Interviewer: The target is dual specificity protein phosphatase 22-A-like, from Archelosauria.

Target sequence: MYLEFSLLFVTSQIVTGLYLGNIRDSEDHENLQRKGVTHILSVHNGAKPVLEDMTYLCISASDSSSQNLLQHFKESIQFIHECRLGGGACLVHCLAGVSRSTTVLVAYLMTVTELGWQSCLAATRAVRSYASPNPGFQQQLQDYENTLLREYRAWIRRDYGRNPFQDQEELQRLLGQQQPGDRDCSWLSSSAPTFPPPCRAGGSRWMSR

Starting minibinder: DDEYVIRIMRARLADAGRALPDGRRRRMDEAFRLYAEALPNRPPDVSDDEFLLRFFDALERVAAQ

Structure prediction before any mutation:
């Protein structure tokens, strides 16, 4: 068993008061307290509160293209925004911190800025390069952009006022840092990966945990 | 999709190498090779994100050495 102190698990700050991570990050109480995290949005199968002094929103969801995340965007956006306006910080996480949590976080960023989903995702990937919604979630972000986004931007402005954070400027700065070619959404393109040669002789036995 | 998983594993490996640029890189490269070889034959109930988390945990074990 590893010590409670993680060396590689980095809770990614995307904008002021908003973090993206995996399930190991959500369990790292001391690190979350150091970062000022007060709210945890868990979006994975069997999501339930774990840390006693955190405020939770728990969404049970699989990492499947057929999983409807769009139905949860409004409550998620409200949870995140109220947290940040109250002076706290929110961790949005799933199991691996790659697909489900990224989808929800991008939906929030779209709602509090003037950017579309592809730009918000590209800015997120400038901080967490492996953040990547599955294809069904990408379609749901596009559907959100085409249907509910204008209404939800108006709702946020009506109920909470002008966004007091510099979210638009922070995301645009992150977009300026991305490497050439990354902005073409490489997760949409298909190319054969190059592997190292096979390892030493061993069975075809699947690795167990 | 295995190509998707491999792409994410490479990105994570590169991030790990930047965080810990010492002599542990060879062991991280070995972990990548082992997981990449296992990926096409994973049990059908292991999702992409569960497989990825197992790989991320393996990199953390190497880092803690």
């Amino acid at each position: 068993m590893y010590l409670e102190f993680s060396l590689l698990f980095v809770t990614s700050q995307i904008v002021t008061g908003l973090y993206l991570g995996n399930i190991r990050d959500s369990e790292d109480h001391e690190n979350l307290q150091r970062k000022g995290v007060t709210h945890i949005l868990s979006v994975h199968n069997g999501a339930k509160p774990v840390l006693e002094d955190m405020t939770y929103l728990c969404i049970s969801a699989s990492d499947s293209s057929s999983q409807n995340l769009l139905q949860h965007f409004k409550e998620s956006i409200q949870f995140i925004h109220e947290c940040r306006l109250g002076g706290g910080a929110c961790l949005v996480h799933c199991l691996a911190g790659v697909s489900r949590s990224t989808t929800v976080l991008v939906a929030y960023l779209m709602t509090v800025t003037e950017l579309g989903w592809q730009s918000c995702l590209a800015a997120t990937r400038a901080v967490r390069s492996y953040a990547s919604p599955n294809p069904g979630f990408q379609q749901q972000l596009q559907d959100y952009e085409n249907t509910l986004l204008r209404e939800y931007r108006a709702w946020i402005r009506r109920d909470y006022g002008r966004n007091p954070f510099q979210d638009q400027e922070e995301l645009q700065r992150l977009l300026g840092q991305q490497q050439p070619g990354d902005r073409d959404c490489s997760w949409l393109s298909s190319s054969a990966p190059t592997f190292p040669p096979p390892c030493r002789a061993g069975g075809s036995r699947w690795m167990s945990r | 999709d295995d190509e998707y998983v491999i792409r994410i594993m490479r990105a994570r490996l590169a991030d790990a190498g930047r965080a810990l640029p010492d002599g542990r890189r060879r062991r991280m490269d070995e972990a990548f090779r082992l997981y990449a070889e296992a990926l096409p034959n994973r049990p059908p109930d292991v999702s992409d994100d569960e497989f990825l988390l197992r790989f991320f945990d393996a990199l953390e074990r190497v880092a803690a050495q």

Designer: Every structure and binding outcome here is a computational prediction, not a measurement.

Interviewer: What does L59R do? The binder's L59, in helix 3, only grazes target L8.

Designer: Predicted affinity is much lower, with no reliable pose. So slight a contact hardly explains that, though arginine may disturb the binder's own packing.

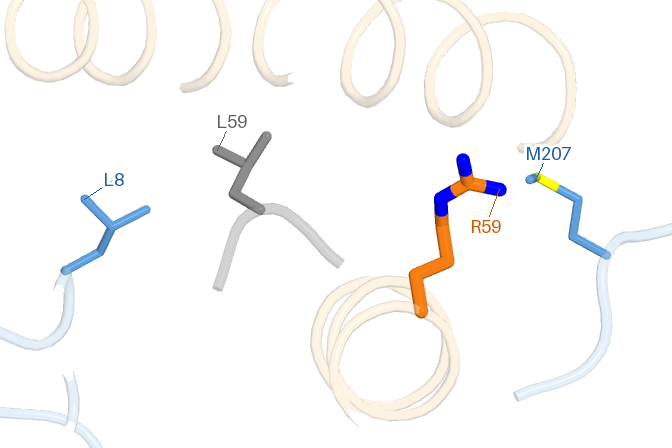
L59R near target L8 and M207, with the old side chain gray, the new one orange and target residues blue. Only one of the repeated predictions is pictured each time, with dashes for its possible hydrogen bonds; the text counts only contacts that most of the models share.

Interviewer: And P43K/E60K? Loop residue P43 rests on target W206, while E60, in helix 3, lies against target L8 and F9 and hydrogen-bonds to L8's backbone.

Designer: The pair gives far lower predicted affinity and no dependable pose. Lysine cannot accept a hydrogen bond as glutamate does, but losing the rigid proline could also matter.

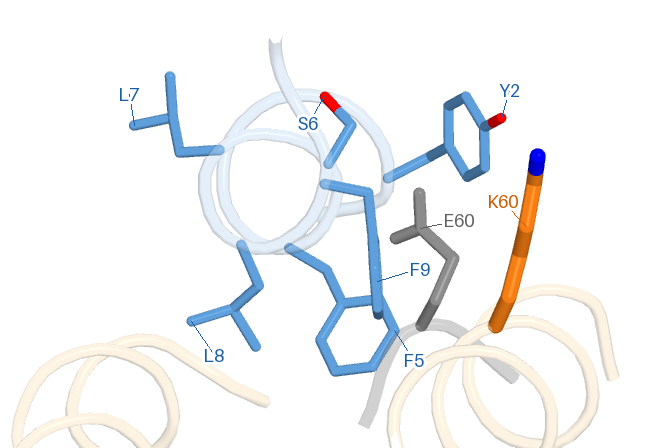
E60K beside target S6, L7, L8 and F9.

Interviewer: Y35I/A36W changes two helix 2 residues with no consistent target contact. What happens?

Designer: Predicted affinity is lower. The pose shifts, with I35 reaching target M207 and W36 reaching target F195. These added hydrophobic contacts apparently don't make up for the rearrangement.

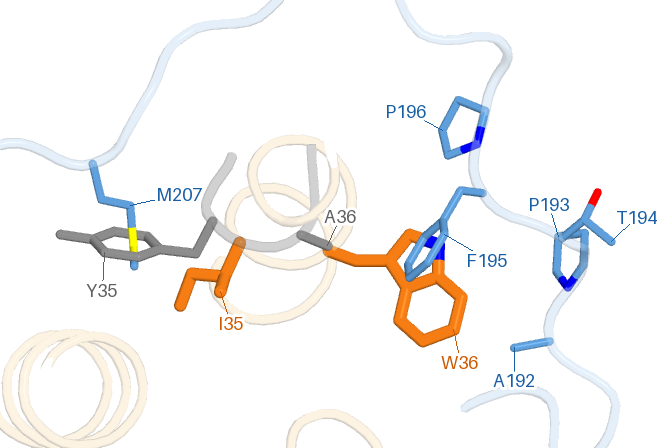
Y35I/A36W near target F195, P196 and M207.

Interviewer: What about L52W, where the helix 3 leucine just brushes target A96 and V98?

Designer: This mutant has lower predicted affinity. W52 sits against target L95 and A96, but in a different pose, suggesting that the original arrangement lacks room for the ring.

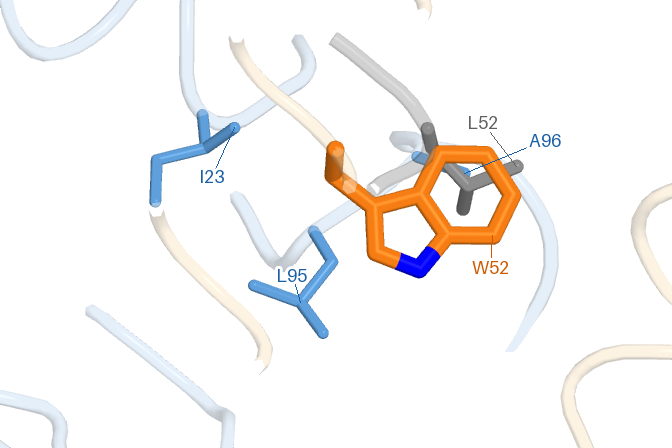
L52W with target I23, L95 and A96.

Interviewer: R7, in helix 1, makes marginal contact with target W187. How does R7N fare?

Designer: Predicted affinity is far lower, and the binder's placement is uncertain. The contacts don't explain it; asparagine's weak helix preference might contribute.

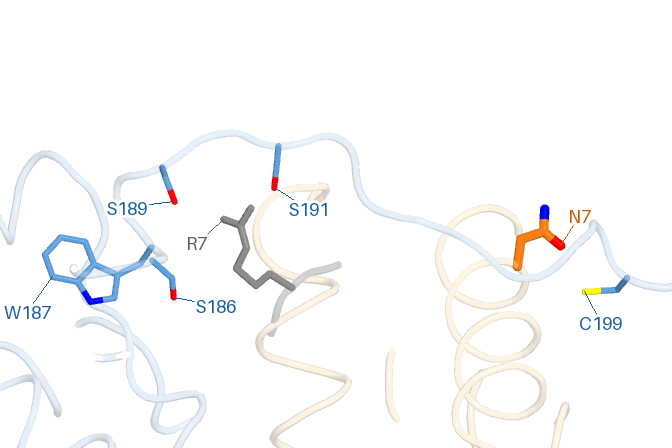
R7N near target S186, W187 and S189.

Interviewer: And I8T? The binder's I8, in helix 1, nestles against target V98 and S132.

Designer: Much lower predicted affinity, without a trustworthy pose. Threonine keeps the branched shape but is smaller and polar, so it probably covers the target's valine poorly.

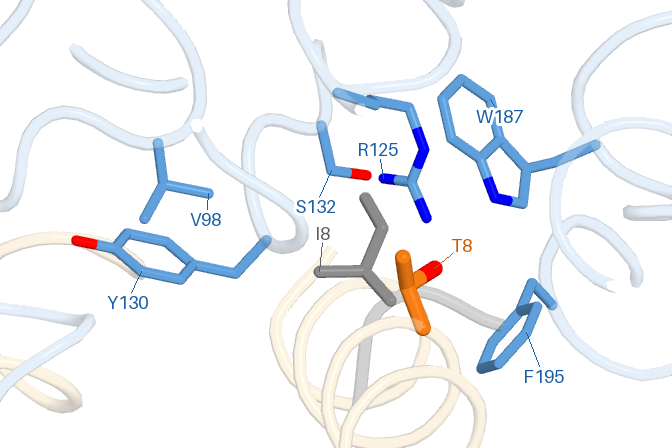
I8T among target V98, Y130 and S132.

Interviewer: What comes of D49I? D49, in helix 3, touches target L95 and forms a salt bridge with target R100, close to the like-charged target D63.

Designer: Predicted affinity ends up far lower, and no pose is convincing. Isoleucine removes any repulsion, but likely leaves two charged target residues facing a side chain that cannot hydrogen-bond.

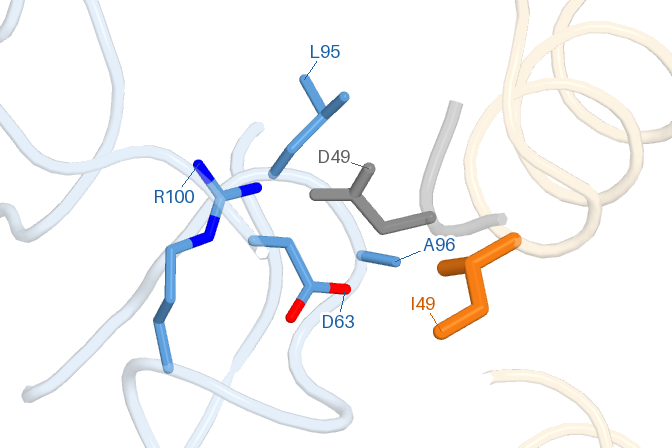
D49I beside target D63, L95, A96 and R100.

Interviewer: How about F32Y/R42Y? F32, in helix 2, has no lasting target contact, and loop residue R42 leans on target W206.

Designer: Together they give much lower predicted affinity and no reliable placement. Either the added hydroxyl or the lost arginine could be responsible.

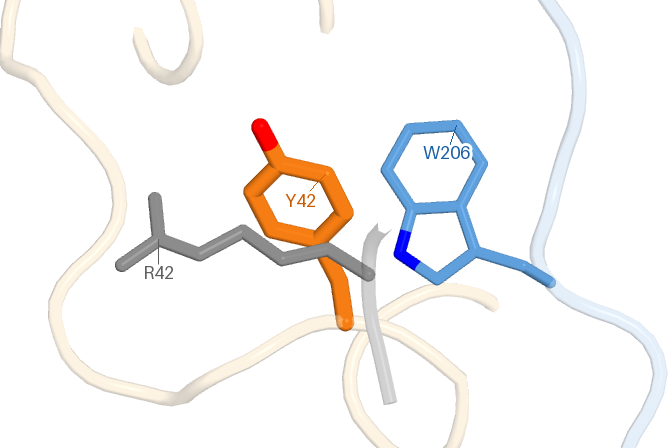
R42Y next to target W206.

Interviewer: A63, in the binder's helix 3, touches target L8. What does A63K bring?

Designer: Far lower predicted affinity, with the pose in doubt. A long, charged side chain may fit badly against that leucine.

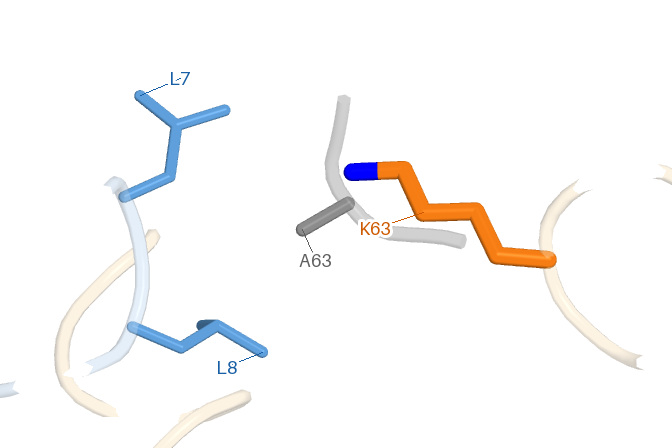
A63K beside target L7 and L8.

Interviewer: Take I6V/R12M, in helix 1. I6 contacts target F195, while R12 lies against target L8 and Y130 and hydrogen-bonds to L8's backbone.

Designer: Predicted affinity is higher, so this becomes the baseline. The pose shifts, V6 has no persistent contact, and M12 meets target F9 and Y130. Binder L53 gains target I23, while binder F56 leaves target V98 and Y130. Methionine plausibly suits its aromatic neighbours, though neither mutation is tested alone.

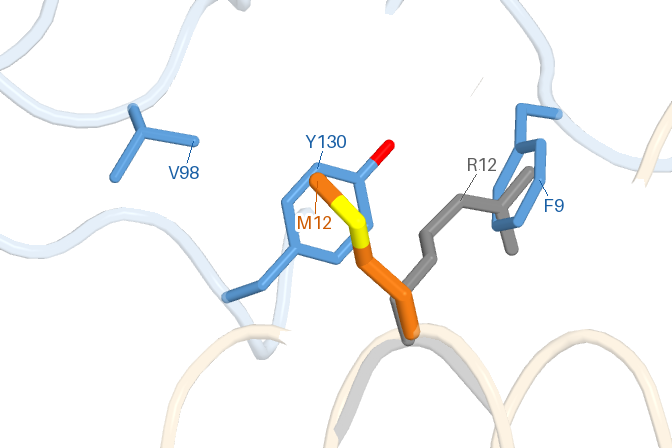
R12M with target F9, V98 and Y130.

Interviewer: On that baseline, what does R7F/A11S do? In helix 1, R7 now touches target F195, and A11 touches target Y130.

Designer: It leaves predicted affinity lower. In a different pose, S11 still meets Y130, but F7 finds no stable partner. The lost contact or serine's extra polarity could be the cost.

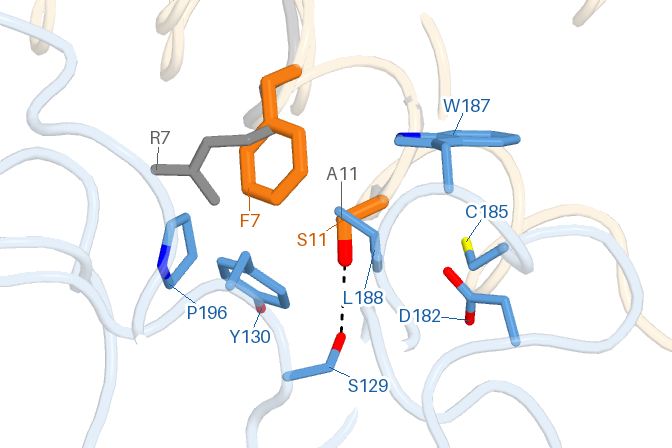
R7F/A11S near target S129, Y130 and W187.

Interviewer: And Y4R? Y4, in helix 1, hydrogen-bonds to the backbone of target S132 and rests on target N134.

Designer: This mutant has higher predicted affinity and is the new baseline. R4 keeps both interactions as the pose shifts. Binder D15 gains target Y130 and binder A19 gains target L8, while binder D49 loses hydrogen bonds to the target backbone. Flexible arginine may let the helix settle better.

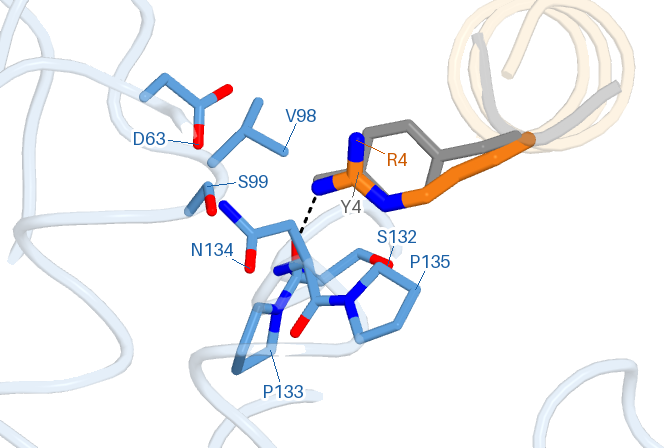
Y4R beside target S132, P133 and N134.

Interviewer: What about D15E/D49S? D15, in helix 1, hydrogen-bonds to target S129 and touches target Y130. D49 contacts target L95 and A96 and still pairs with R100 beside D63.

Designer: Predicted affinity is higher, and both mutations join the baseline. With a shift in pose, E15 hydrogen-bonds to both the side chain and backbone of S129 and lies against target F9 and Y130. S49 hydrogen-bonds to target D63 and R100. Glutamate's reach may help, and serine probably avoids repulsion while keeping the polarity isoleucine lacks. The credit can't be divided.

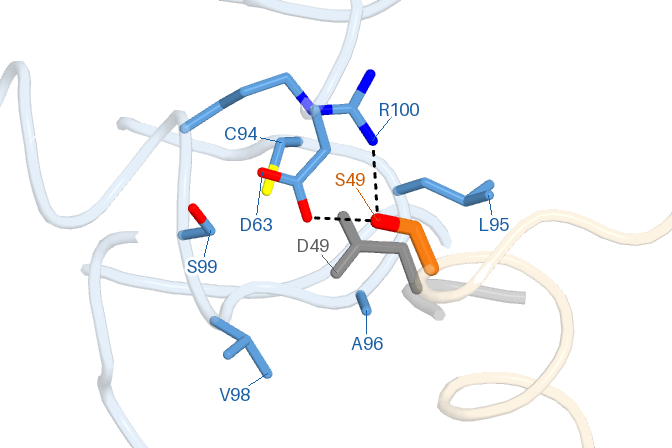
D49S among target D63, L95 and R100.

Interviewer: How does I8N/A16L compare? In helix 1, I8 still meets target V98 and S132, and A16 meets target L8 and F9.

Designer: Predicted affinity is much lower. The pose moves, N8 only skims target V98, Y130 and S132, and L16 keeps just F9. Binder A19 and L20 also lose target L8. Polarity at position 8 is a likely cause, as with threonine, but leucine's bulk may contribute.

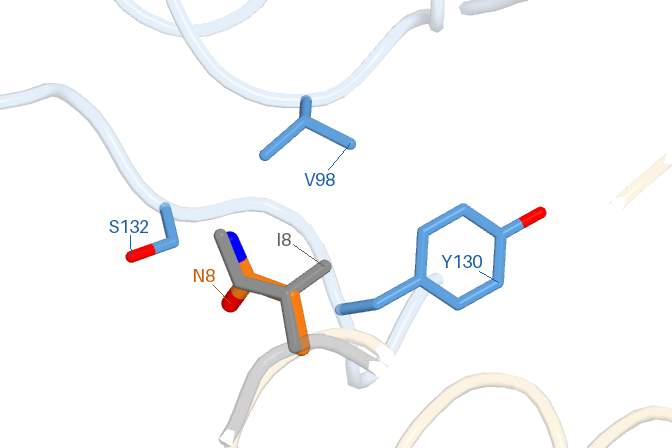
I8N near target V98, Y130 and S132.

Interviewer: And I8K, replacing that same isoleucine against target V98 and S132?

Designer: The result is far lower predicted affinity, with no credible pose. Like threonine and asparagine, lysine brings a polar group to a site that seems to need a hydrophobic one.

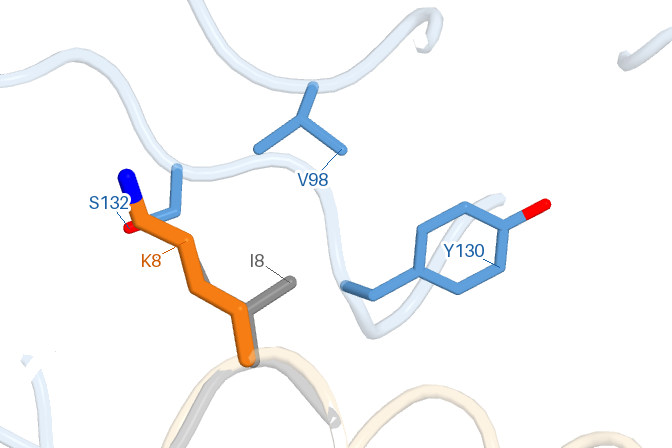
I8K with target V98, Y130 and S132.

Interviewer: Which design is best overall?

Designer: The baseline carrying Y4R/I6V/R12M/D15E/D49S. Its predicted affinity is much higher than the starting design's, and its interface is confidently modelled.

Final sequence: DDERVVRIMRAMLAEAGRALPDGRRRRMDEAFRLYAEALPNRPPDVSDSEFLLRFFDALERVAAQ

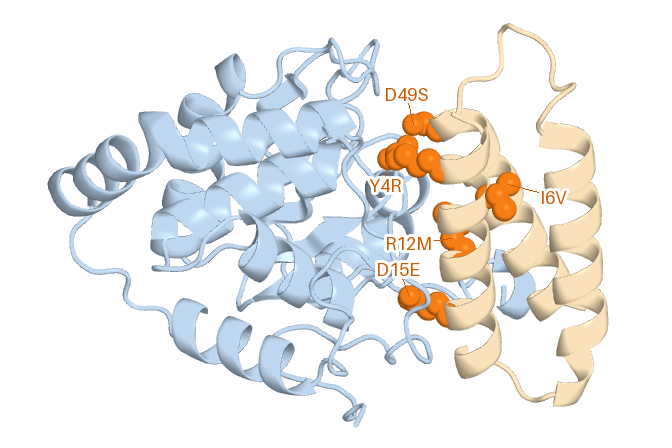
The final complex, with the target pale blue, the binder pale orange and side chains that differ from the start as orange spheres.

Interviewer: What does this target want from a binder?

Designer: The predictions favor an interface carried by helices 1 and 3, with nonpolar side chains on the target's hydrophobic patches. Binder I8 covers target V98, and binder A11 and M12 meet target Y130. Binder A16, A19, L20 and A63 gather around target L8, binder F56 and L59 contact target F9, and binder L53 meets target I23 and L95.

Polar positions need matching partners. Binder R4 hydrogen-bonds to target S132's backbone, E15 to target S129, and E60 to target S6 and the backbone of L7 through F9. Binder D57 pairs with target R24, and a small, neutral hydrogen-bonding residue at binder position 49 suits target D63 and R100.

The predictions argue against polar residues at binder position 8, asparagine at 7, isoleucine at 49, tryptophan at 52, and long positive side chains at 59 or 63.